Target, acyl-homoserine-lactone synthase: MAPQAQIYRAVFCRAKTDPYTVYALQRFRKSLFVDELGWDLTTFGDRESDQFDTDAAVHCALFKDDAIIGGFRALPTDTNYLVRDVFPQLATLRAYPSRADVWEISRFGVAPCTERLYLARVLYSLMFRFGHSRQATALVALADLTYERFLTRLGIRTRRYGPPQVIGTDRSGRNLRAVAGEIPLQDQNGEKFQQLLSLASKLDIQDEAHVRRSERISA

Starting design, a 64-residue minibinder: MESVFDILLDDDSEEDVIEGLRRFIDFMFFVSRVLNGNEEESEEARRRRRRINPEEYLKLVGFV

Here is the predicted structure of the unmutated complex.
């Protein structure tokens, strides 16, 4: 059983202390988001990185054996983060968070493989376990309306910082709508959510990034 | 294990679910360009986006 349990493992890491894993994750991001999915992102050779890959970012790498097959990025909202900085207009009903216990999730994806829907669910489970490990009260992300519905159908309760707004148009002039979404972690109590959480309960998680910066760095 | 299509179905028609998944793909491409400061969609990106099976796309990616 130990060899089977070691097929999948996860690492939570930061670039400063584990640059090897973070660079491997950047290669995974290029392979998935640019090569497979066709996003027009800036690349650096075989890696993808952007301005939000700051020292404050914690990265999740999901491994199958020695290969990264999924991951996400988490940014604490008491530093710059994507949805507030790029889409400030979406928070018309409640202010965007600026708190160490609220995290933005981005660059969330899994490799194209036969078990990809299962792995995506495992990655959601890891995302919630990350939040719990940081005693986070909520996760935040940019979402369109179809994806918001998909999350609800997976059993994940969500809230909005404002009503849907048009953020642009596609090539045919059709409106593209987004919400600034919140996943309140203390309000997730449905059976589907608990089943989702259980998917990573036996997964080996190496948390290399669980450092209390305020206790070590504060003057 | 439910498919993405089955997860999204409710009282919606199959055509409405497919349209919603296509809008999701268009959204992800748009946001990726905005985040990277690219103003135009390349011809290759447009062809890739149009060929993608919408159900498979959502199996692979969530938050931008």
């Amino acid at each position: 059983m130990a060899p089977q349990a070691q097929i999948y493992r996860a690492v939570f890491c930061r670039a400063k202390t584990d640059p090897y894993t973070v660079y491997a994750l950047q290669r995974f991001r290029k392979s998935l988001f640019v090569d497979e999915l066709g996003w027009d992102l800036t690349t650096f050779g075989d890696r993808e990185s952007d301005q939000f890959d700051t020292d404050a970012a914690v990265h999740c790498a999901l491994f199958k054996d020695d290969a990264i097959i999924g991951g996400f990025r988490a940014l604490p909202t008491d530093t710059n983060y994507l949805v507030r900085d790029v889409f400030p207009q979406l928070a018309t009903l409640r202010a965007y968070p600026s708190r160490a216990d609220v995290w933005e999730i981005s660059r969330f994806g899994v490799a194209p493989c036969t078990e990809r829907l299962y792995l995506a669910r495992v990655l959601y489970s890891l995302m919630f376990r990350f939040g719990h490990s940081r005693q986070a009260t909520a996760l935040v992300a940019l979402a369109d309306l179809t994806y918001e519905r998909f999350l609800t159908r997976l059993g994940i309760r969500t809230r909005r910082y404002g009503p849907p707004q048009v953020i642009g148009t596609d090539r045919s002039g059709r409106n593209l709508r987004a919400v600034a979404g919140e996943i309140p972690l203390q309000d997730q109590n449905g059976e589907k959510f608990q089943q989702l959480l259980s998917l990573a309960s036996k997964l080996d998680i190496q948390d290399e990034a669980h450092v209390r910066r305020s206790e070590r760095i504060s003057a | 294990m439910e498919s993405v299509f089955d997860i999204l179905l409710d009282d919606d028609s199959e055509e409405d679910v497919i349209e919603g998944l296509r809008r999701f793909i268009d959204f992800m491409f748009f946001v990726s360009r905005v985040l990277n400061g690219n103003e135009e969609e390349s011809e290759e990106a447009r062809r890739r986006r149009r060929r993608i099976n919408p159900e498979e796309y959502l199996k692979l990616v969530g938050f931008v």

The site combines hydrophobic target residues such as W39, L142, Y147 and F150, a strand running through F108, and several arginines. The binder meets it with four helices and a C-terminal strand. All structures and binding effects described here are computational predictions, not measurements. Substitutions always refer to the binder, and target residues are labelled as such.

## Mutant 1

Applied to the starting design, F27G+F29V is predicted to be strongly detrimental to binding. F27, in helix 2, packs against target L142, A143, D144, I167 and A178, while F29 lies against target G38 and W39. The mutant has no reliable pose. Losing both rings probably removes substantial hydrophobic contact, and glycine may also weaken the helix.

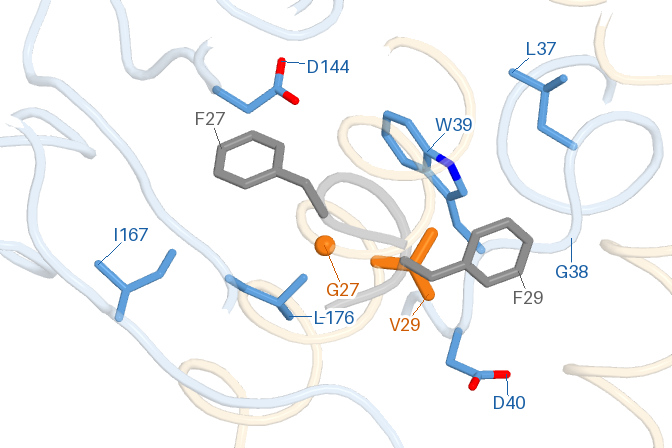
F27G+F29V overlaid on the earlier pose near target W39, D144 and I167, with old side chains gray, new ones orange and target residues blue. The close-ups each come from a single predicted structure, whose polar contacts are dashed; some don't hold up in repeat predictions, and the text doesn't count them.

## Mutant 2

Modelling places R46E+L60R above the running best, and both substitutions are carried forward. In helix 3, R46 sits against the like-charged target R171; glutamate keeps the contact without the repulsion. In helix 4, L60 packs against target V110, P112 and R116. Arginine retains the backbone pairing with target V110, adds hydrogen bonds to the backbone of target V110 and A111, and forms a salt bridge with target E36. Better charge matching at either position could explain the gain.

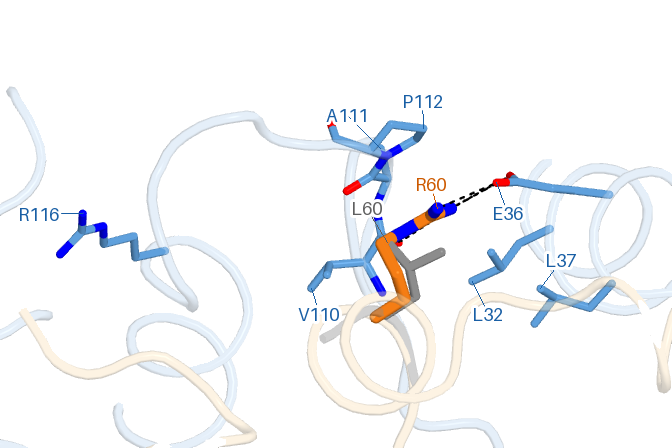
L60R with target E36, V110, A111 and P112.

## Mutant 3

V4T+L8I+F63V is predicted to be a far worse binder than the running best. In helix 1, V4 and L8 cover target F150. F63, on the strand, reaches target I105, F108, M127, A141, Y147 and L151. No dependable pose emerges. Valine would probably leave that pocket underfilled, although the helix 1 changes may also contribute.

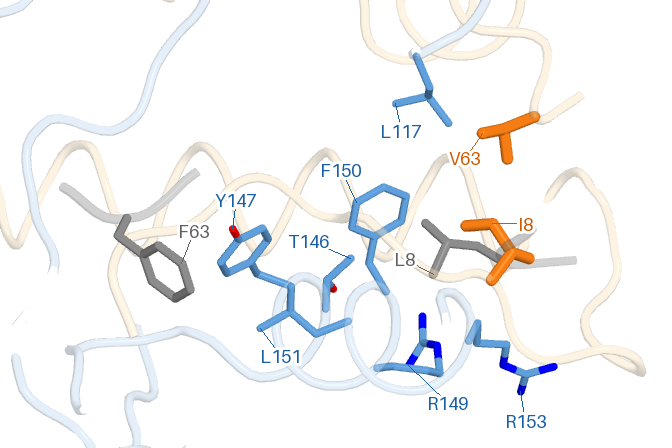
F63V and L8I overlaid on the earlier pose near target Y147, F150 and L151.

## Mutant 4

V4M+F27Y+S42P is expected to render the binder much less potent, and its placement is uncertain. Methionine lengthens the side chain facing target F150, tyrosine adds a hydroxyl to the ring beside target L142 and I167, and proline constrains a loop residue with no steady target contact. Crowding or an altered backbone could be responsible.

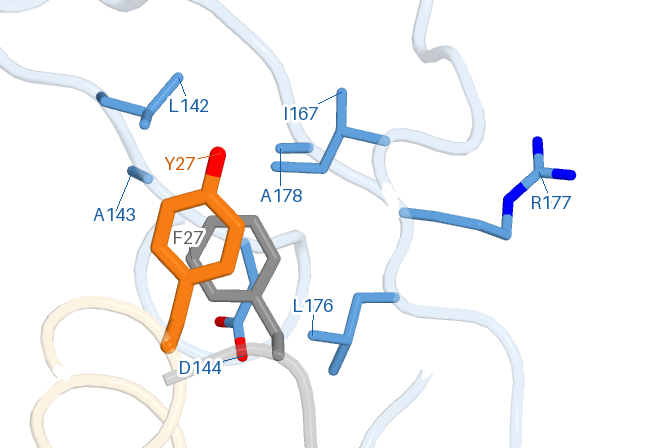
F27Y with target L142, D144, I167 and A178.

## Mutant 5

After R23N+R33Y, the binder shows a large predicted loss in affinity, with no convincing pose. Both positions lie in helix 2: R23 near target R174 and R177, and R33 against target D40. Asparagine should relieve repulsion, whereas tyrosine removes a positive charge beside an acid. These contacts do not readily explain so large a loss.

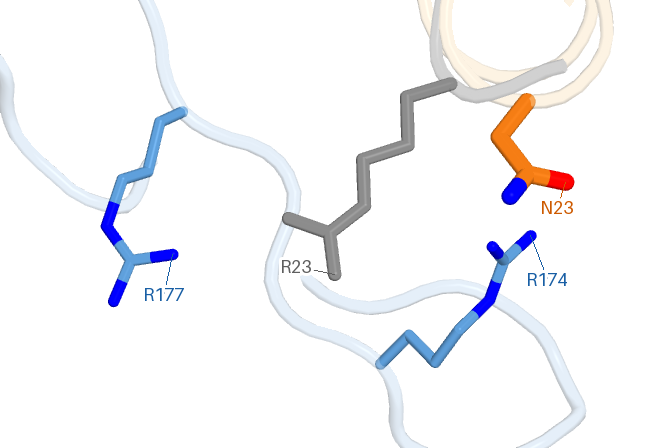
R23N overlaid on the earlier pose near target R174 and R177.

## Mutant 6

L58F+K59E is predicted to stabilize the complex, and this mutant becomes the running best. Both substitutions lie in helix 4. L58 packs against target Y147 and F150; phenylalanine keeps both and also reaches target T146. E59 preserves the lysine's contact with target L117 and adds a salt bridge to target R116. Fuller aromatic packing and a complementary charge are both plausible contributors.

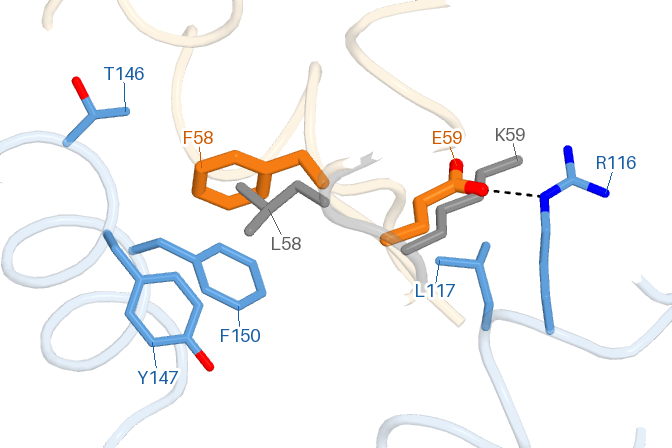
L58F+K59E with target R116, L117, T146, Y147 and F150.

## Mutant 7

Applied to the running best, F29Y+Y57F is predicted to be roughly neutral and is not retained. Y29 still packs against target G38 and W39 but loses target L37. In helix 4, F57 keeps its contacts with target L37 and W39 but cannot hydrogen-bond to the latter. The rings appear to matter more than the hydroxyls, unless the two effects cancel.

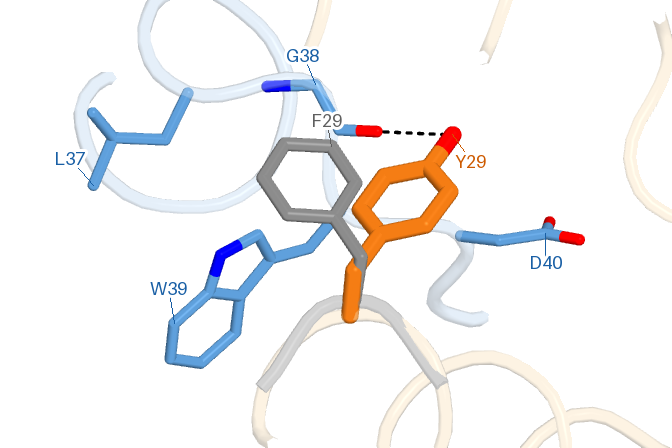
F29Y with target L37, G38 and W39.

## Mutant 8

Modelling places F27E+E56Y far below the running best, without a well-defined pose. Glutamate at position 27 would bring a charge into a largely hydrophobic pocket, beside the acidic target D144. Tyrosine at position 56, in helix 4, removes an acid next to target R116. As with glycine and tyrosine, a poor fit at position 27 is likely, but no mutant isolates it.

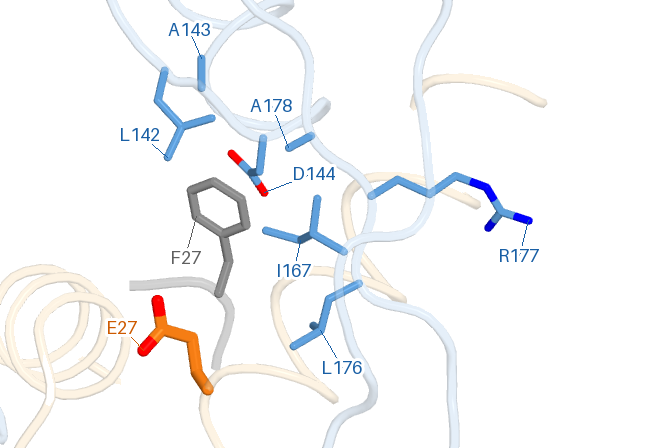
F27E overlaid on the earlier pose near target L142, D144 and I167.

## Mutant 9

F24K+R48I is predicted to bind far worse than the running best and cannot be placed reliably. F24, in helix 2, packs against target D144 and Y147, where lysine offers no flat aromatic face. R48, in helix 3, donates a hydrogen bond to the backbone of target D35, which an isoleucine side chain cannot do. Either loss could matter.

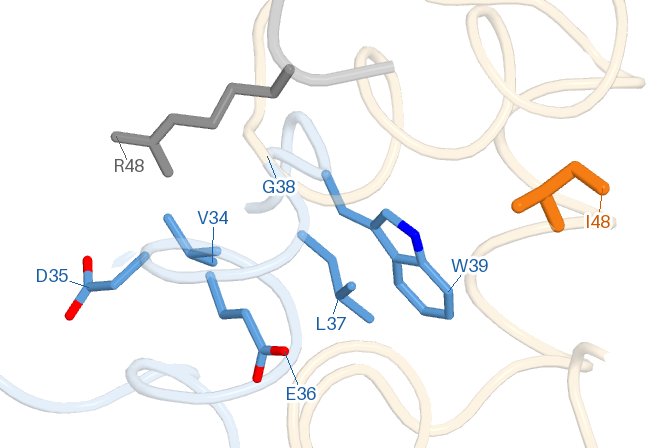
R48I overlaid on the earlier pose near target D35, E36 and L37.

## Mutant 10

V4A+S32A+L35Y is expected to render the binder more potent, and all three substitutions are carried forward. A4 still touches target F150. In helix 2, A32 stays against target W39 but gives up the serine's contact with target L41 and its hydrogen bond to the backbone of target D40; binder N36 and N38 now bond to that backbone. Y35 keeps the leucine's contacts with target L82 and V86 and extends to target F87. Wider coverage of this hydrophobic patch may help, though no substitution can be credited alone.

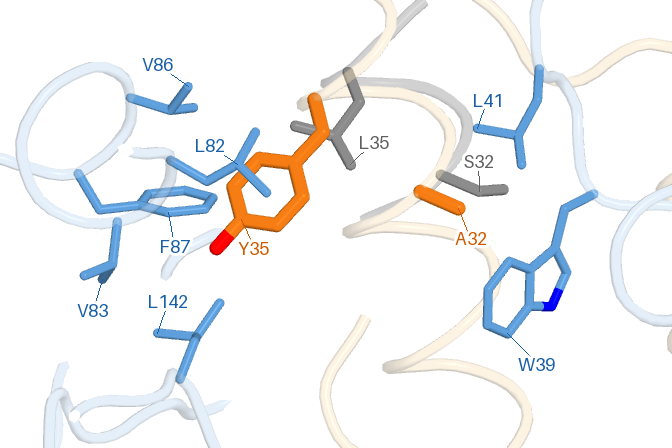
L35Y and S32A with target W39, L41, L82, V86 and F87.

## Mutant 11

After I52L+G62A, predicted affinity is about level with the running best, which stands. Loop residue 52 touches target L37 as either isomer. On the strand, A62 keeps the backbone pairing with target F108 and adds packing against target F108 and Y147. A methyl group apparently fits here, without clear benefit.

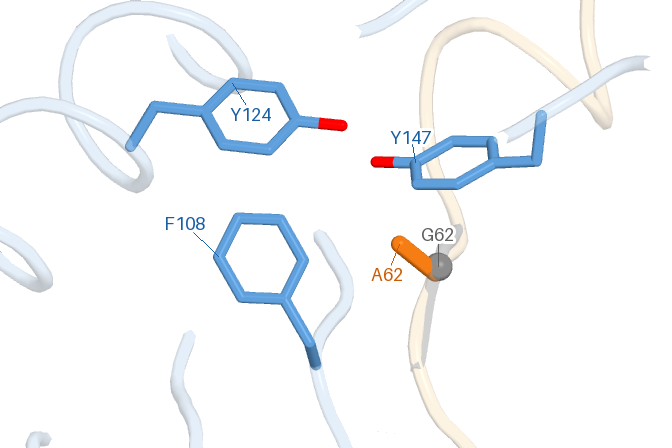
G62A with target F108, Y124 and Y147.

## Mutant 12

E40Q+R48K+R51S is predicted to leave the complex essentially unchanged and is not kept. Loop residue 40 only grazes target D40, and position 51 in helix 3 makes no steady contact, before or after. Like arginine, K48 hydrogen-bonds to the backbone of target D35 and E36 and packs against target L37 and G38. Read alongside the isoleucine mutant, this suggests that a long, basic donor suits position 48.

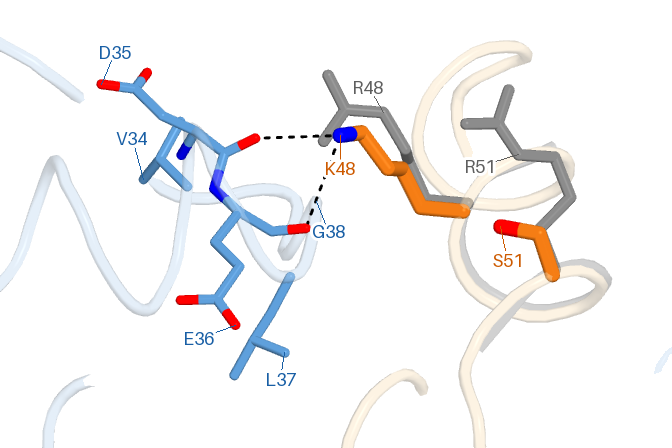
R48K and R51S with target D35, E36, L37 and G38.

## Mutant 13

Applied to the running best, L8I+R49F is predicted to be strongly detrimental, leaving no trustworthy pose. L8 packs against target T146, R149 and F150, while R49, in helix 3, lies near the like-charged target R171. Removing that repulsion should not hurt in itself. L8I also appears in mutant 3, so β-branching may fit poorly here, although it is never tested alone.

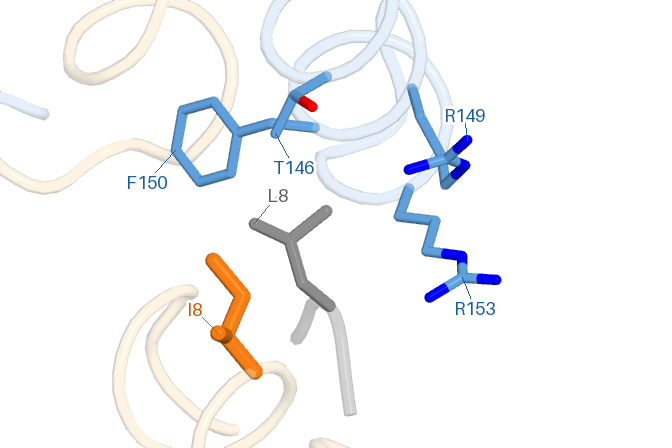
L8I overlaid on the earlier pose near target T146, R149 and F150.

## Mutant 14

Modelling places E19D+F24Y about level with the running best, which is retained. In helix 2, the shorter D19 preserves the salt bridge with target R174, and Y24 preserves the packing against target D144 and Y147. Together with the lysine mutant, this is consistent with an aromatic preference at position 24.

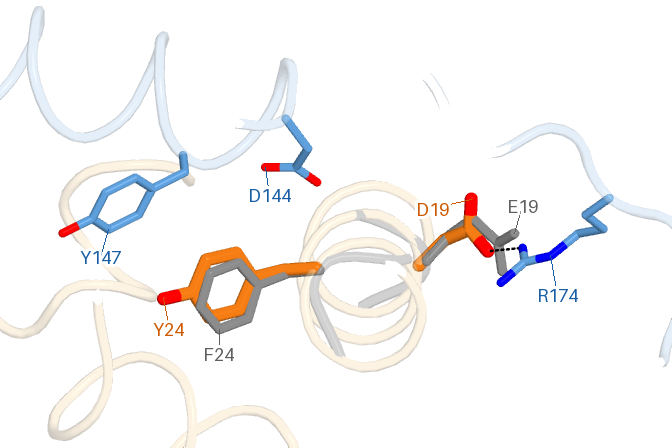
E19D+F24Y with target D144, Y147 and R174.

## Mutant 15

G20E+E40Q is predicted to bind about as well as the running best and is not adopted. In helix 2, the backbone hydrogen bond from G20 to target T146 gives way to a salt bridge between E20 and target R149. Position 40 again only brushes target D40. The exchanged polar contacts may be of similar value.

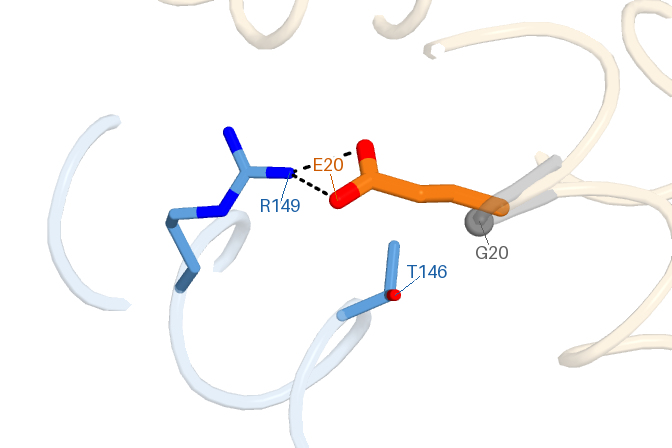
G20E with target T146 and R149.

## Mutant 16

D11E+E56S+F58S is expected to render the binder less potent and is not kept. Loop residue 11 loses a marginal contact with target R153. S56 avoids repulsion from target E36 but scarcely reaches target R116. S58 loses all of the phenylalanine's packing against target T146, Y147 and F150, the likeliest cause of the decline.

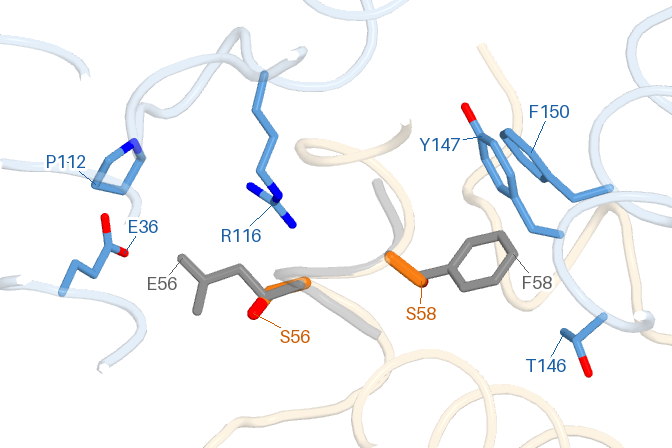
F58S and E56S with target E36, R116, T146, Y147 and F150.

## Final design

The best design is mutant 10: MESAFDILLDDDSEEDVIEGLRRFIDFMFFVARVYNGNEEESEEAERRRRRINPEEYFERVGFV

It carries V4A+S32A+L35Y+R46E+L58F+K59E+L60R. Its modelled interface is confident, and it is predicted to bind far better than the starting design.

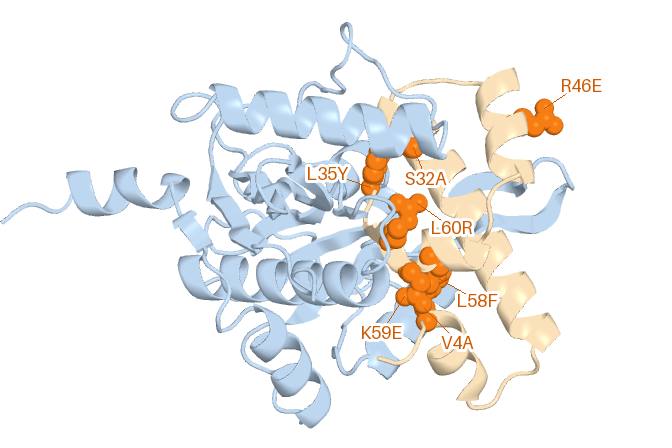
The final complex, with the target pale blue, the binder pale orange and side chains that differ from the start as orange spheres.

## What the target wants

Because every mutant combines substitutions, preferences at single positions are inferences. The predictions favor a hydrophobic interface built on binder F27 in the pocket around target L142 and I167, and binder F63 beside target F108 and M127, with the strand's backbone paired to the target. Around these, they favor aromatic rings at 24 and 58 against target Y147, at 29 and 57 near target L37 and W39, and at 35 against target L82, V86 and F87. Leucine suits position 8, and alanine suffices at 4 and 32.

Among polar contacts, the predictions favor acids at binder positions 19, 46 and 59, facing target R174, R171 and R116 or R121, respectively. They also favor arginine at 60, beside target E36, and arginine or lysine at 48, facing the backbone of target D35 and E36.

Changes to avoid are replacing F27, even with tyrosine, shrinking the side chain at 58 or 63, and placing isoleucine at 8 or 48. Losing the ring at 24 or 29, or making R23N+R33Y, also accompanies much weaker predicted binding.